The binder covers a patch of the target where short helices and connecting loops lie beside a β-strand. The target is a bacterial nucleotidyl transferase of the AbiEii/AbiGii toxin family, and the binder is a nanobody, numbered sequentially along its chain. All structures and outcomes here are a model's predictions, and none was measured.

Target sequence: MDTERFDNSLESRPPTLDDLVELCKSLNNRNVKYIVIGGMAVINAGLPRATVDIDIMVDASADNMENVINALMYLPDKAVKELKVTDVENYTVVKVADEIVIDLMKSACGITYEEANKSIYKVKIQDVEIPFASIELLYKMKQTLREKDKSDLLFLEEKLKNKKNQ

Starting nanobody: QVQLQESGGGLVQAGGSLRLSCAASGTDFARNDYGWYRQAPGKERELVAGILGQRVSVYADSVKGRFTISRDNAKNTVYLQMNSLKPEDTAVYYCAVGEFLDPDGDLYRNYWGQGTQVTVSS

Computed backbone of the complex, before any changes:
């Protein structure tokens, strides 16, 4: 029975909440500028669904990316060793396939880190402070025409409606 | 010397899938970065997806979540799996190899295949 990934197979498992907490703890310890977006942020907002990766928006500066690289070194496949500090700036969306998949991006749906950082909220989970995109920001980012985004959009619309009535 | 042969293009209806292949020869396959670029009529060539080393991949924002690049070192082949295709994905798709995958498609930094047509009907 083979328990190691020694043959360059790119097999990853779906991330859990514990994976998110461990990732964010490492990012926080290194003062990384990041925001949790995408599926994990929607799940945190209350939509019961699975996600296949952890999406984070980052400031793409070389200094911040160095800290991101160092923060991801705890993952067992050390996939981030193949990441250059300039890759997020050059390519916008960068997927790092380790035991779990982490997507790094400088912008989503035309919204950059600097813009998004004005509309976050922080949640403490297992003593780790996690910056999530706000419901309003998630809704703005999800106004694409992808089919999976339509379900998230309906959920977010309902959340925003309920927030206004309070 | 370096040769790239694309295959797998064709006509597909919106919402469909295609898998492009790029067979590489004349280079040390496992040590190179590979990319898929596309060029629609009247548009500049753009990077769609790249594989940097073995575990890091990059994607244009417009294809994130729909396209997946992969490599098979035993077959010296790079793949682009394209799902949930849209009419705006219609283009000639080019495989590229080089030390740096220029996101703007600078022709002289990479070796290129001849391209394969992908047409997505509405």
């Amino acid at each position: 029975m083979d328990t190691e990934r020694f043959d360059n197979s790119l097999e990853s498992r779906p991330p859990t909440l514990d994976d998110l907490v461990e990732l964010c703890k490492s990012l926080n310890n290194r003062n990384v500028k990041y925001i949790v977006i995408g599926g994990m942020a929607v799940i945190n907002a209350g939509l019961p669904r699975a996600t296949v990766d952890i999406d984070i928006m980052v400031d793409a500066s070389a200094d911040n990316m160095e800290n991101v690289i160092n923060a991801l070194m705890y993952l067992p496949d050390k996939a981030v060793k193949e990441l250059k500090v300039t890759d997020v700036e050059n390519y916008t969306v960068v997927k790092v396939a380790d035991e779990i998949v982490i997507d790094l991006m400088k912008s989503a749906c035309g919204i950059t880190y600097e813009e998004a950082n004005k509309s976050i909220y922080k949640v403490k989970i297992q003593d780790v402070e996690i910056p999530f995109a706000s419901i309003e920001l998630l809704y703005k980012m999800k106004q694409t025409l992808r089919e999976k985004d339509k379900s998230d959009l309906l959920f977010l619309e309902e959340k925003l409606k309920n927030k206004k009535n309070q | 010397q370096v040769q790239l042969q694309e295959s797998g293009g064709g006509l597909v209806q919106a919402g469909g899938s295609l898998r492009l292949s790029c067979a590489a020869s004349g280079t040390d396959f496992a040590r190179n970065d590979y990319g898929w670029y596309r060029q629609a009529p009247g548009k500049e060539r753009e990077l769609v997806a790249g594989i940097l080393g073995q575990r890091v991949s990059v994607y244009a924002d417009s294809v994130k979540g729909r396209f997946t690049i992969s490599r098979d070192n035993a077959k010296n082949t790079v793949y682009l799996q394209m799902n949930s295709l849209k009419p705006e994905d219609t283009a000639v798709y080019y495989c590229a190899v080089g030390e740096f995958l220029d996101p703007d498609g600078d022709l002289y930094r990479n070796y290129w295949g001849q391209g394969t047509q992908v047409t997505v009907s509405s």

At the start, the nanobody's CDR2 loop runs along the target's strand, with backbone hydrogen bonds from R55, S57 and Y59 to target A97, K95 and V93. Framework residue L47, CDR2 residues L52 and V58, and CDR3 residues L101 and P103 gather around target Y91. Every mutation is in the nanobody, and each variant is made from, and compared with, the best design so far.

What happens with Q54→R and S57→T in CDR2, plus F100→I in CDR3? The variant is far less likely to bind, by the model. Positions 54 and 57 keep their backbone bonds to target E82 and K95, and the arginine reaches target F6. Position 100 loses its light contact with target N90 and Y91. No single mutation can be blamed.

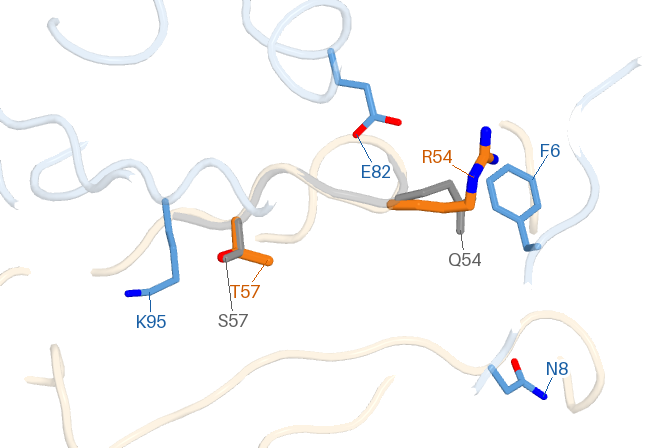
S57→T and Q54→R near target F6, E82 and K95, with old side chains gray, new ones orange and target residues blue. Throughout, dashed lines are the polar contacts of just the one model drawn; only those that persist from model to model count as bonds in the text.

How does F100→L fare alone? It is predicted to diminish binding. Leucine still grazes target Y91, but both it and nanobody P103 lose touch with target N90. The larger aromatic ring may help seat CDR3.

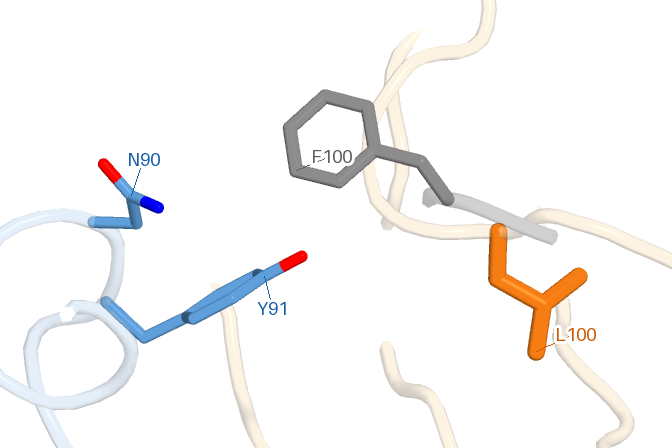
F100→L beside target N90 and Y91.

What does G53→D do in CDR2? Predicted binding falls sharply, and the model cannot place the nanobody reliably. The glycine lies at the edge of contact with target E82, so aspartate probably adds both bulk and a repelling negative charge.

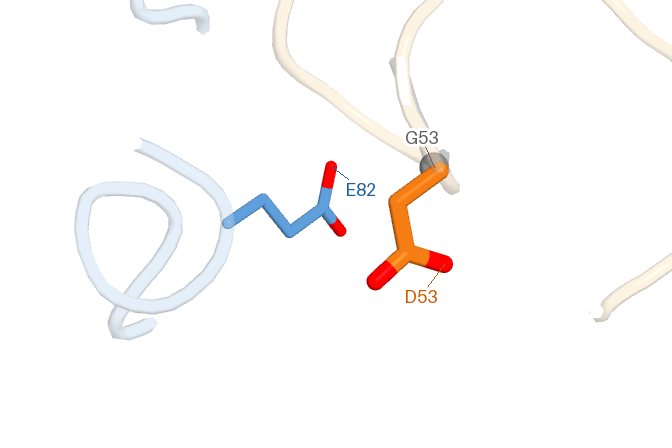
G53→D beside target E82.

What about D33→R in CDR1, with L52→F and R55→K in CDR2? Together they are predicted to boost binding, and this variant becomes the best design so far. D33 only brushed target K84. Arginine lies against that lysine despite their like charges, forms a salt bridge with target D87 and hydrogen bonds to the backbone of target E82. F52 keeps leucine's contact with target Y91 and adds D87, while K55 preserves the salt bridge to target D77. Nanobody G53 and V56 also gain backbone bonds to E82. A better match to this acidic patch is a plausible cause, though the mutations' separate shares are unknown.

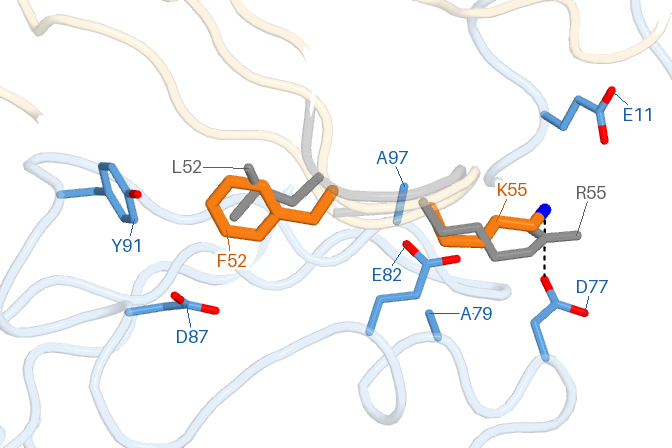
R55→K and L52→F among target D77, A79, E82, D87, Y91 and A97.

With those three mutations carried forward, how does S57→Y do? By the model, it is much less likely to bind, and no dependable pose emerges. Serine bonds to target K95 through its backbone, and a bulky ring may keep the two chains from lying close.

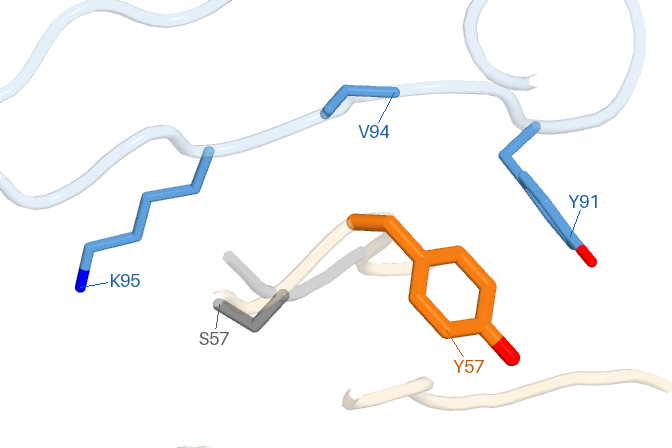
S57→Y, overlaid on the earlier pose, near target Y91, V94 and K95.

What comes of combining V56→A, S57→R and P103→L? They are predicted to diminish binding greatly, and the nanobody shifts. Alanine loses valine's contacts with target E82 and V96, and arginine gives up the K95 backbone bond, merely skimming target L10. Position 103 moves from target N90 to G38 and K142. The original strand pairing appears to come apart.

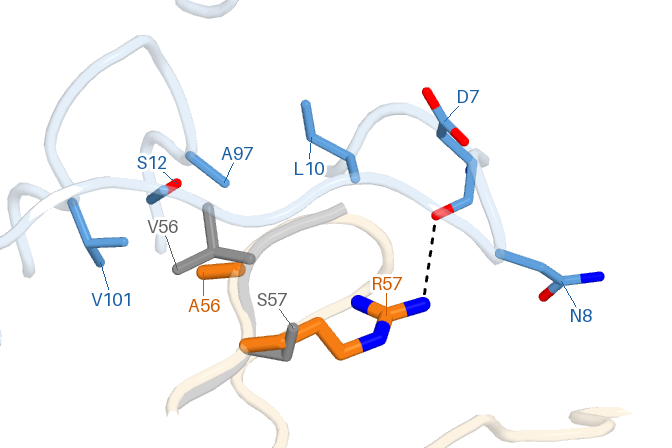
V56→A and S57→R near target L10 and A97, with the old binder overlaid on the new pose.

How do R33→H, V58→L and Y59→N work together? Binding becomes far less likely in the model, which finds no convincing placement. The original residues supplied the salt bridge to target D87, nonpolar contact with target Y91 and V94, and a ring against target K95. Disturbing any of these could be responsible.

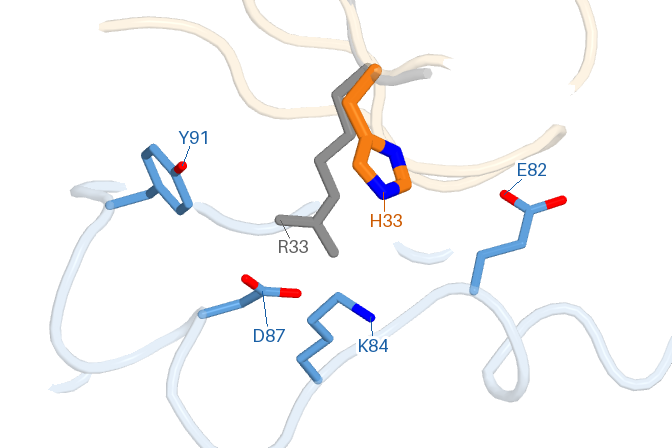
R33→H, overlaid on the earlier pose, near target E82, K84, D87 and Y91.

What is the effect of V58→E? It is predicted to diminish binding severely, leaving the pose uncertain. Valine nestles against target Y91 and V94, and burying a charge on that nonpolar surface is probably costly.

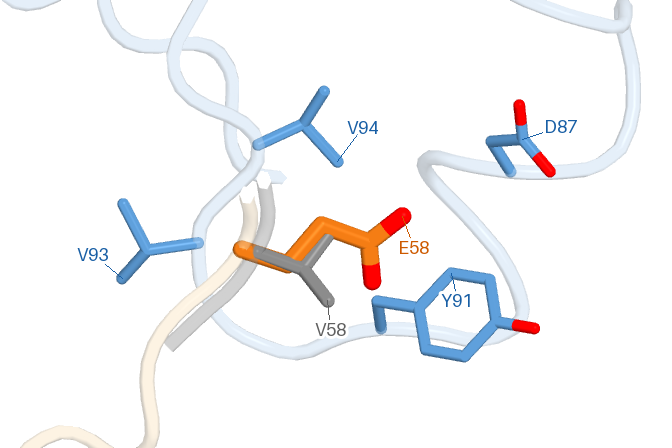
V58→E, overlaid on the earlier pose, near target D87, Y91 and V94.

And S57→D? This variant is much less likely to bind, by the model, and has no reliable pose. Aspartate might seem a natural partner for target K95, but serine's bond there is between backbones. Since tyrosine also fares badly, the site may need a small, neutral residue.

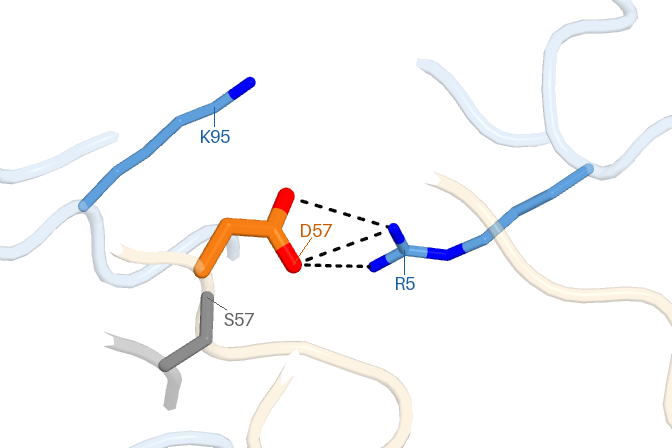
S57→D with target R5 and K95.

What follows from F52→E, V56→W and P103→S? The model predicts a steep loss of binding and settles on no clear arrangement. Glutamate replaces a ring beside acidic target D87, tryptophan may crowd valine's place at target E82 and V96, and serine replaces the proline touching target N90. Their effects cannot be separated.

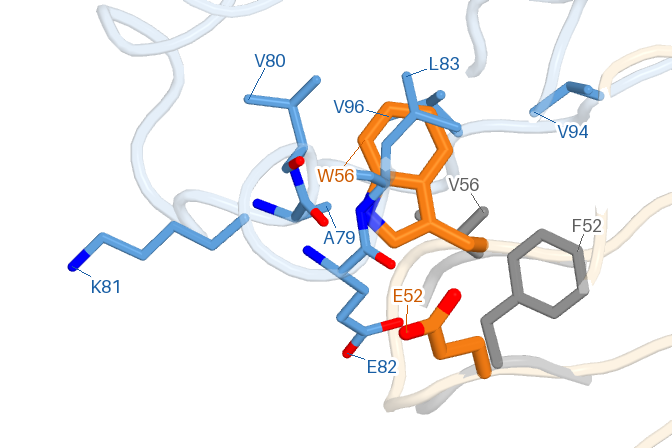
V56→W and F52→E, overlaid on the earlier pose, near target E82, L83, V94 and V96.

How does P103→N fare in CDR3? It makes the nanobody less likely to bind, by the model. Asparagine leaves target N90 and only grazes K84. Nanobody F100 also loses N90, and L101 loses its hydrogen bond and contact with target Y91. Proline's rigidity may hold this loop in shape.

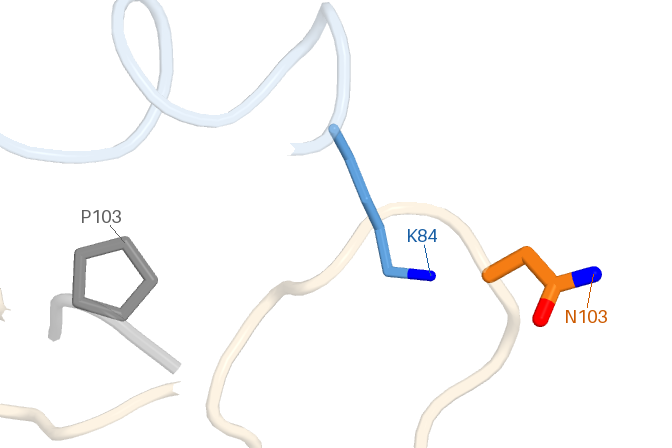
P103→N near target K84, with the old binder overlaid on the new pose.

What if S57→F, V58→S and Y59→V are made together? Predicted binding drops heavily, and no trustworthy pose remains. These neighbors lay along target V93 to K95. Added bulk at 57, less nonpolar surface at 58 and the missing ring at 59 could each unsettle that pairing.

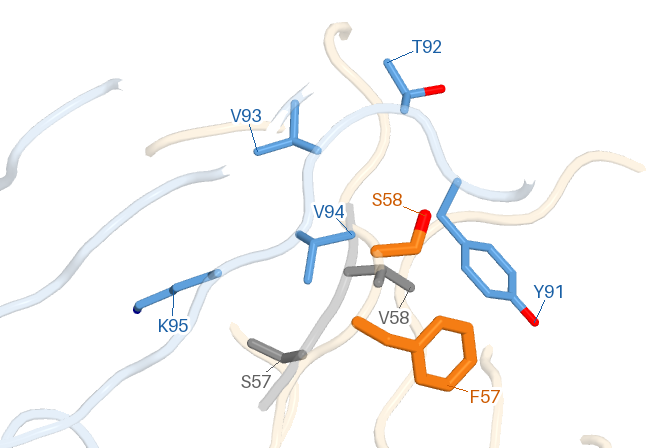
S57→F and V58→S, overlaid on the earlier pose, near target Y91 and V93 to K95.

Where do R33→E, F52→V and V56→D lead? The model rates this variant far less likely to bind and cannot position it with confidence. R33 and V56 contacted target D87 and E82, respectively, so acids in their places would probably be repelled. Valine also offers target Y91 less surface than F52 does. Any of the three may contribute.

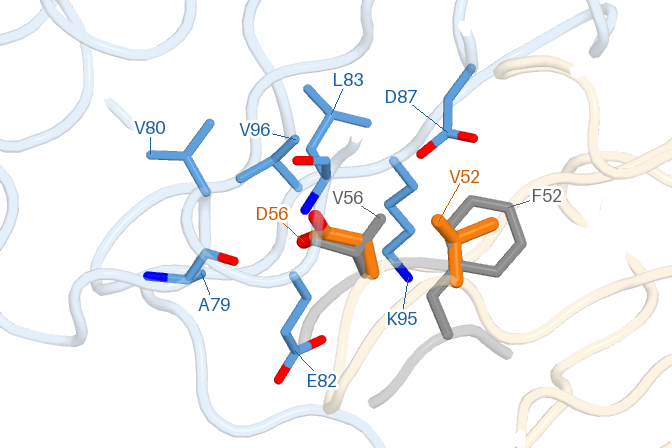
V56→D and F52→V, overlaid on the earlier pose, near target E82, D87 and V96.

What does K55→H do? It leaves predicted binding about the same, so lysine stays. Histidine loses the salt bridge to target D77 but still rests against D77 and A79. It keeps the backbone bonds to target E82 and A97 and adds another hydrogen bond to the A97 backbone. The salt bridge thus seems replaceable.

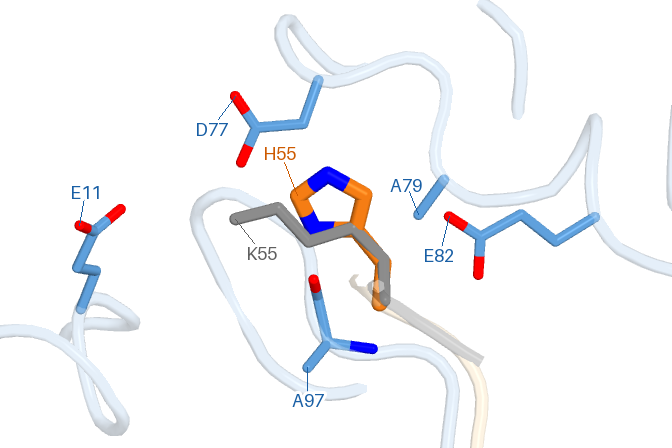
K55→H among target D77, A79, E82 and A97.

How about Y59→L? The mutation is predicted to diminish binding greatly, and the pose moves. Tyrosine lay against target K95 and made a backbone bond to target V93, whereas leucine holds no lasting contact. Nanobody G53 also loses its bond to target E82. The flat ring may help align CDR2 with the strand.

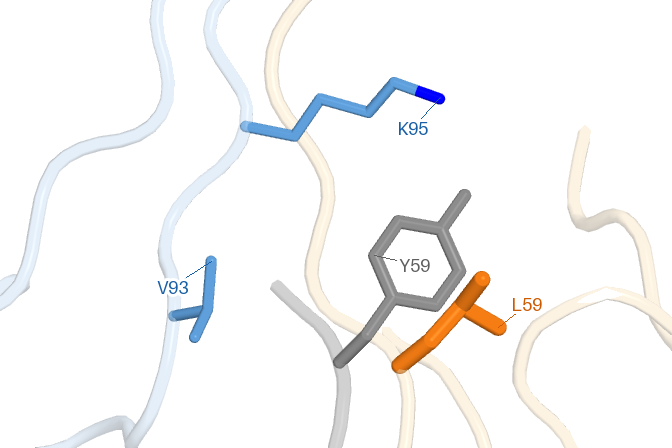
Y59→L beside target V93 and K95.

What does V58→I change? By the model, the variant is more likely to bind, and it becomes the best design so far. Isoleucine touches the same target residues, Y91 and V94, and its extra carbon may fill the space better while staying nonpolar. Nanobody E99 gains a backbone hydrogen bond to target K84, although Y59 loses its bond to target V93.

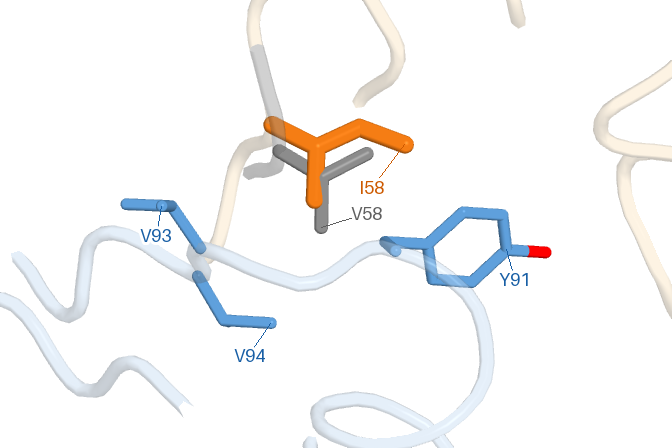
V58→I beside target Y91, V93 and V94.

With I58 in place, what does F52→Y do? It is predicted to diminish binding sharply. Tyrosine hydrogen bonds to target D87 and touches E82, but leaves Y91 as the pose shifts. Nanobody R33 loses its salt bridge to D87 and its bond to the E82 backbone. The hydroxyl may compete with arginine for D87, so one new hydrogen bond appears to cost several interactions.

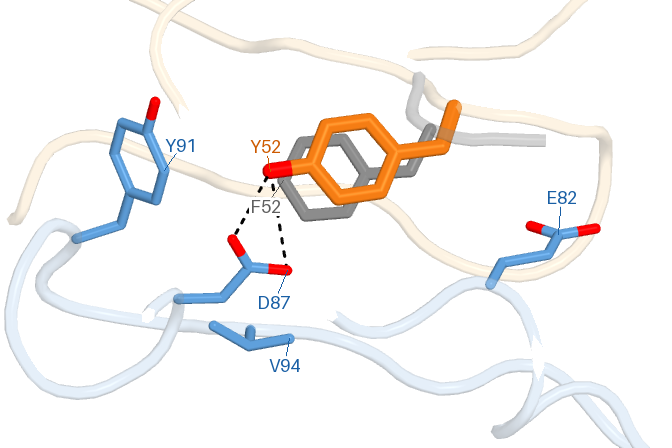
F52→Y among target E82, D87, Y91 and V94.

The best design overall carries D33→R, L52→F, R55→K and V58→I. The model places it confidently and finds it far more likely to bind than the starting nanobody.

Final nanobody: QVQLQESGGGLVQAGGSLRLSCAASGTDFARNRYGWYRQAPGKERELVAGIFGQKVSIYADSVKGRFTISRDNAKNTVYLQMNSLKPEDTAVYYCAVGEFLDPDGDLYRNYWGQGTQVTVSS

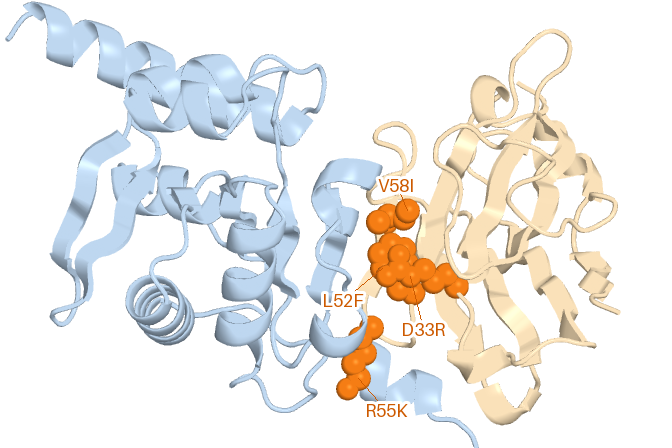
The final complex, with the target pale blue, the nanobody pale orange and side chains that differ from the start as orange spheres.

The predictions favor a binder that lays CDR2 along the target's strand, covers target Y91 and V94 with nonpolar side chains, and offers hydrogen bond donors and positive charge to target E82 and D87. On the nanobody, that means arginine at 33, phenylalanine at 52, valine at 56 and isoleucine at 58, although only the last was gained through a single mutation. Glycine at 53 and serine at 57 suit the close backbone approach, while 55 accepts lysine or histidine. Y59, F100 and P103 are best kept, as replacing each one alone diminishes predicted binding. The predictions argue against acids at 53, 57 or 58, a bulky ring at 57, and a hydroxyl on the ring at 52.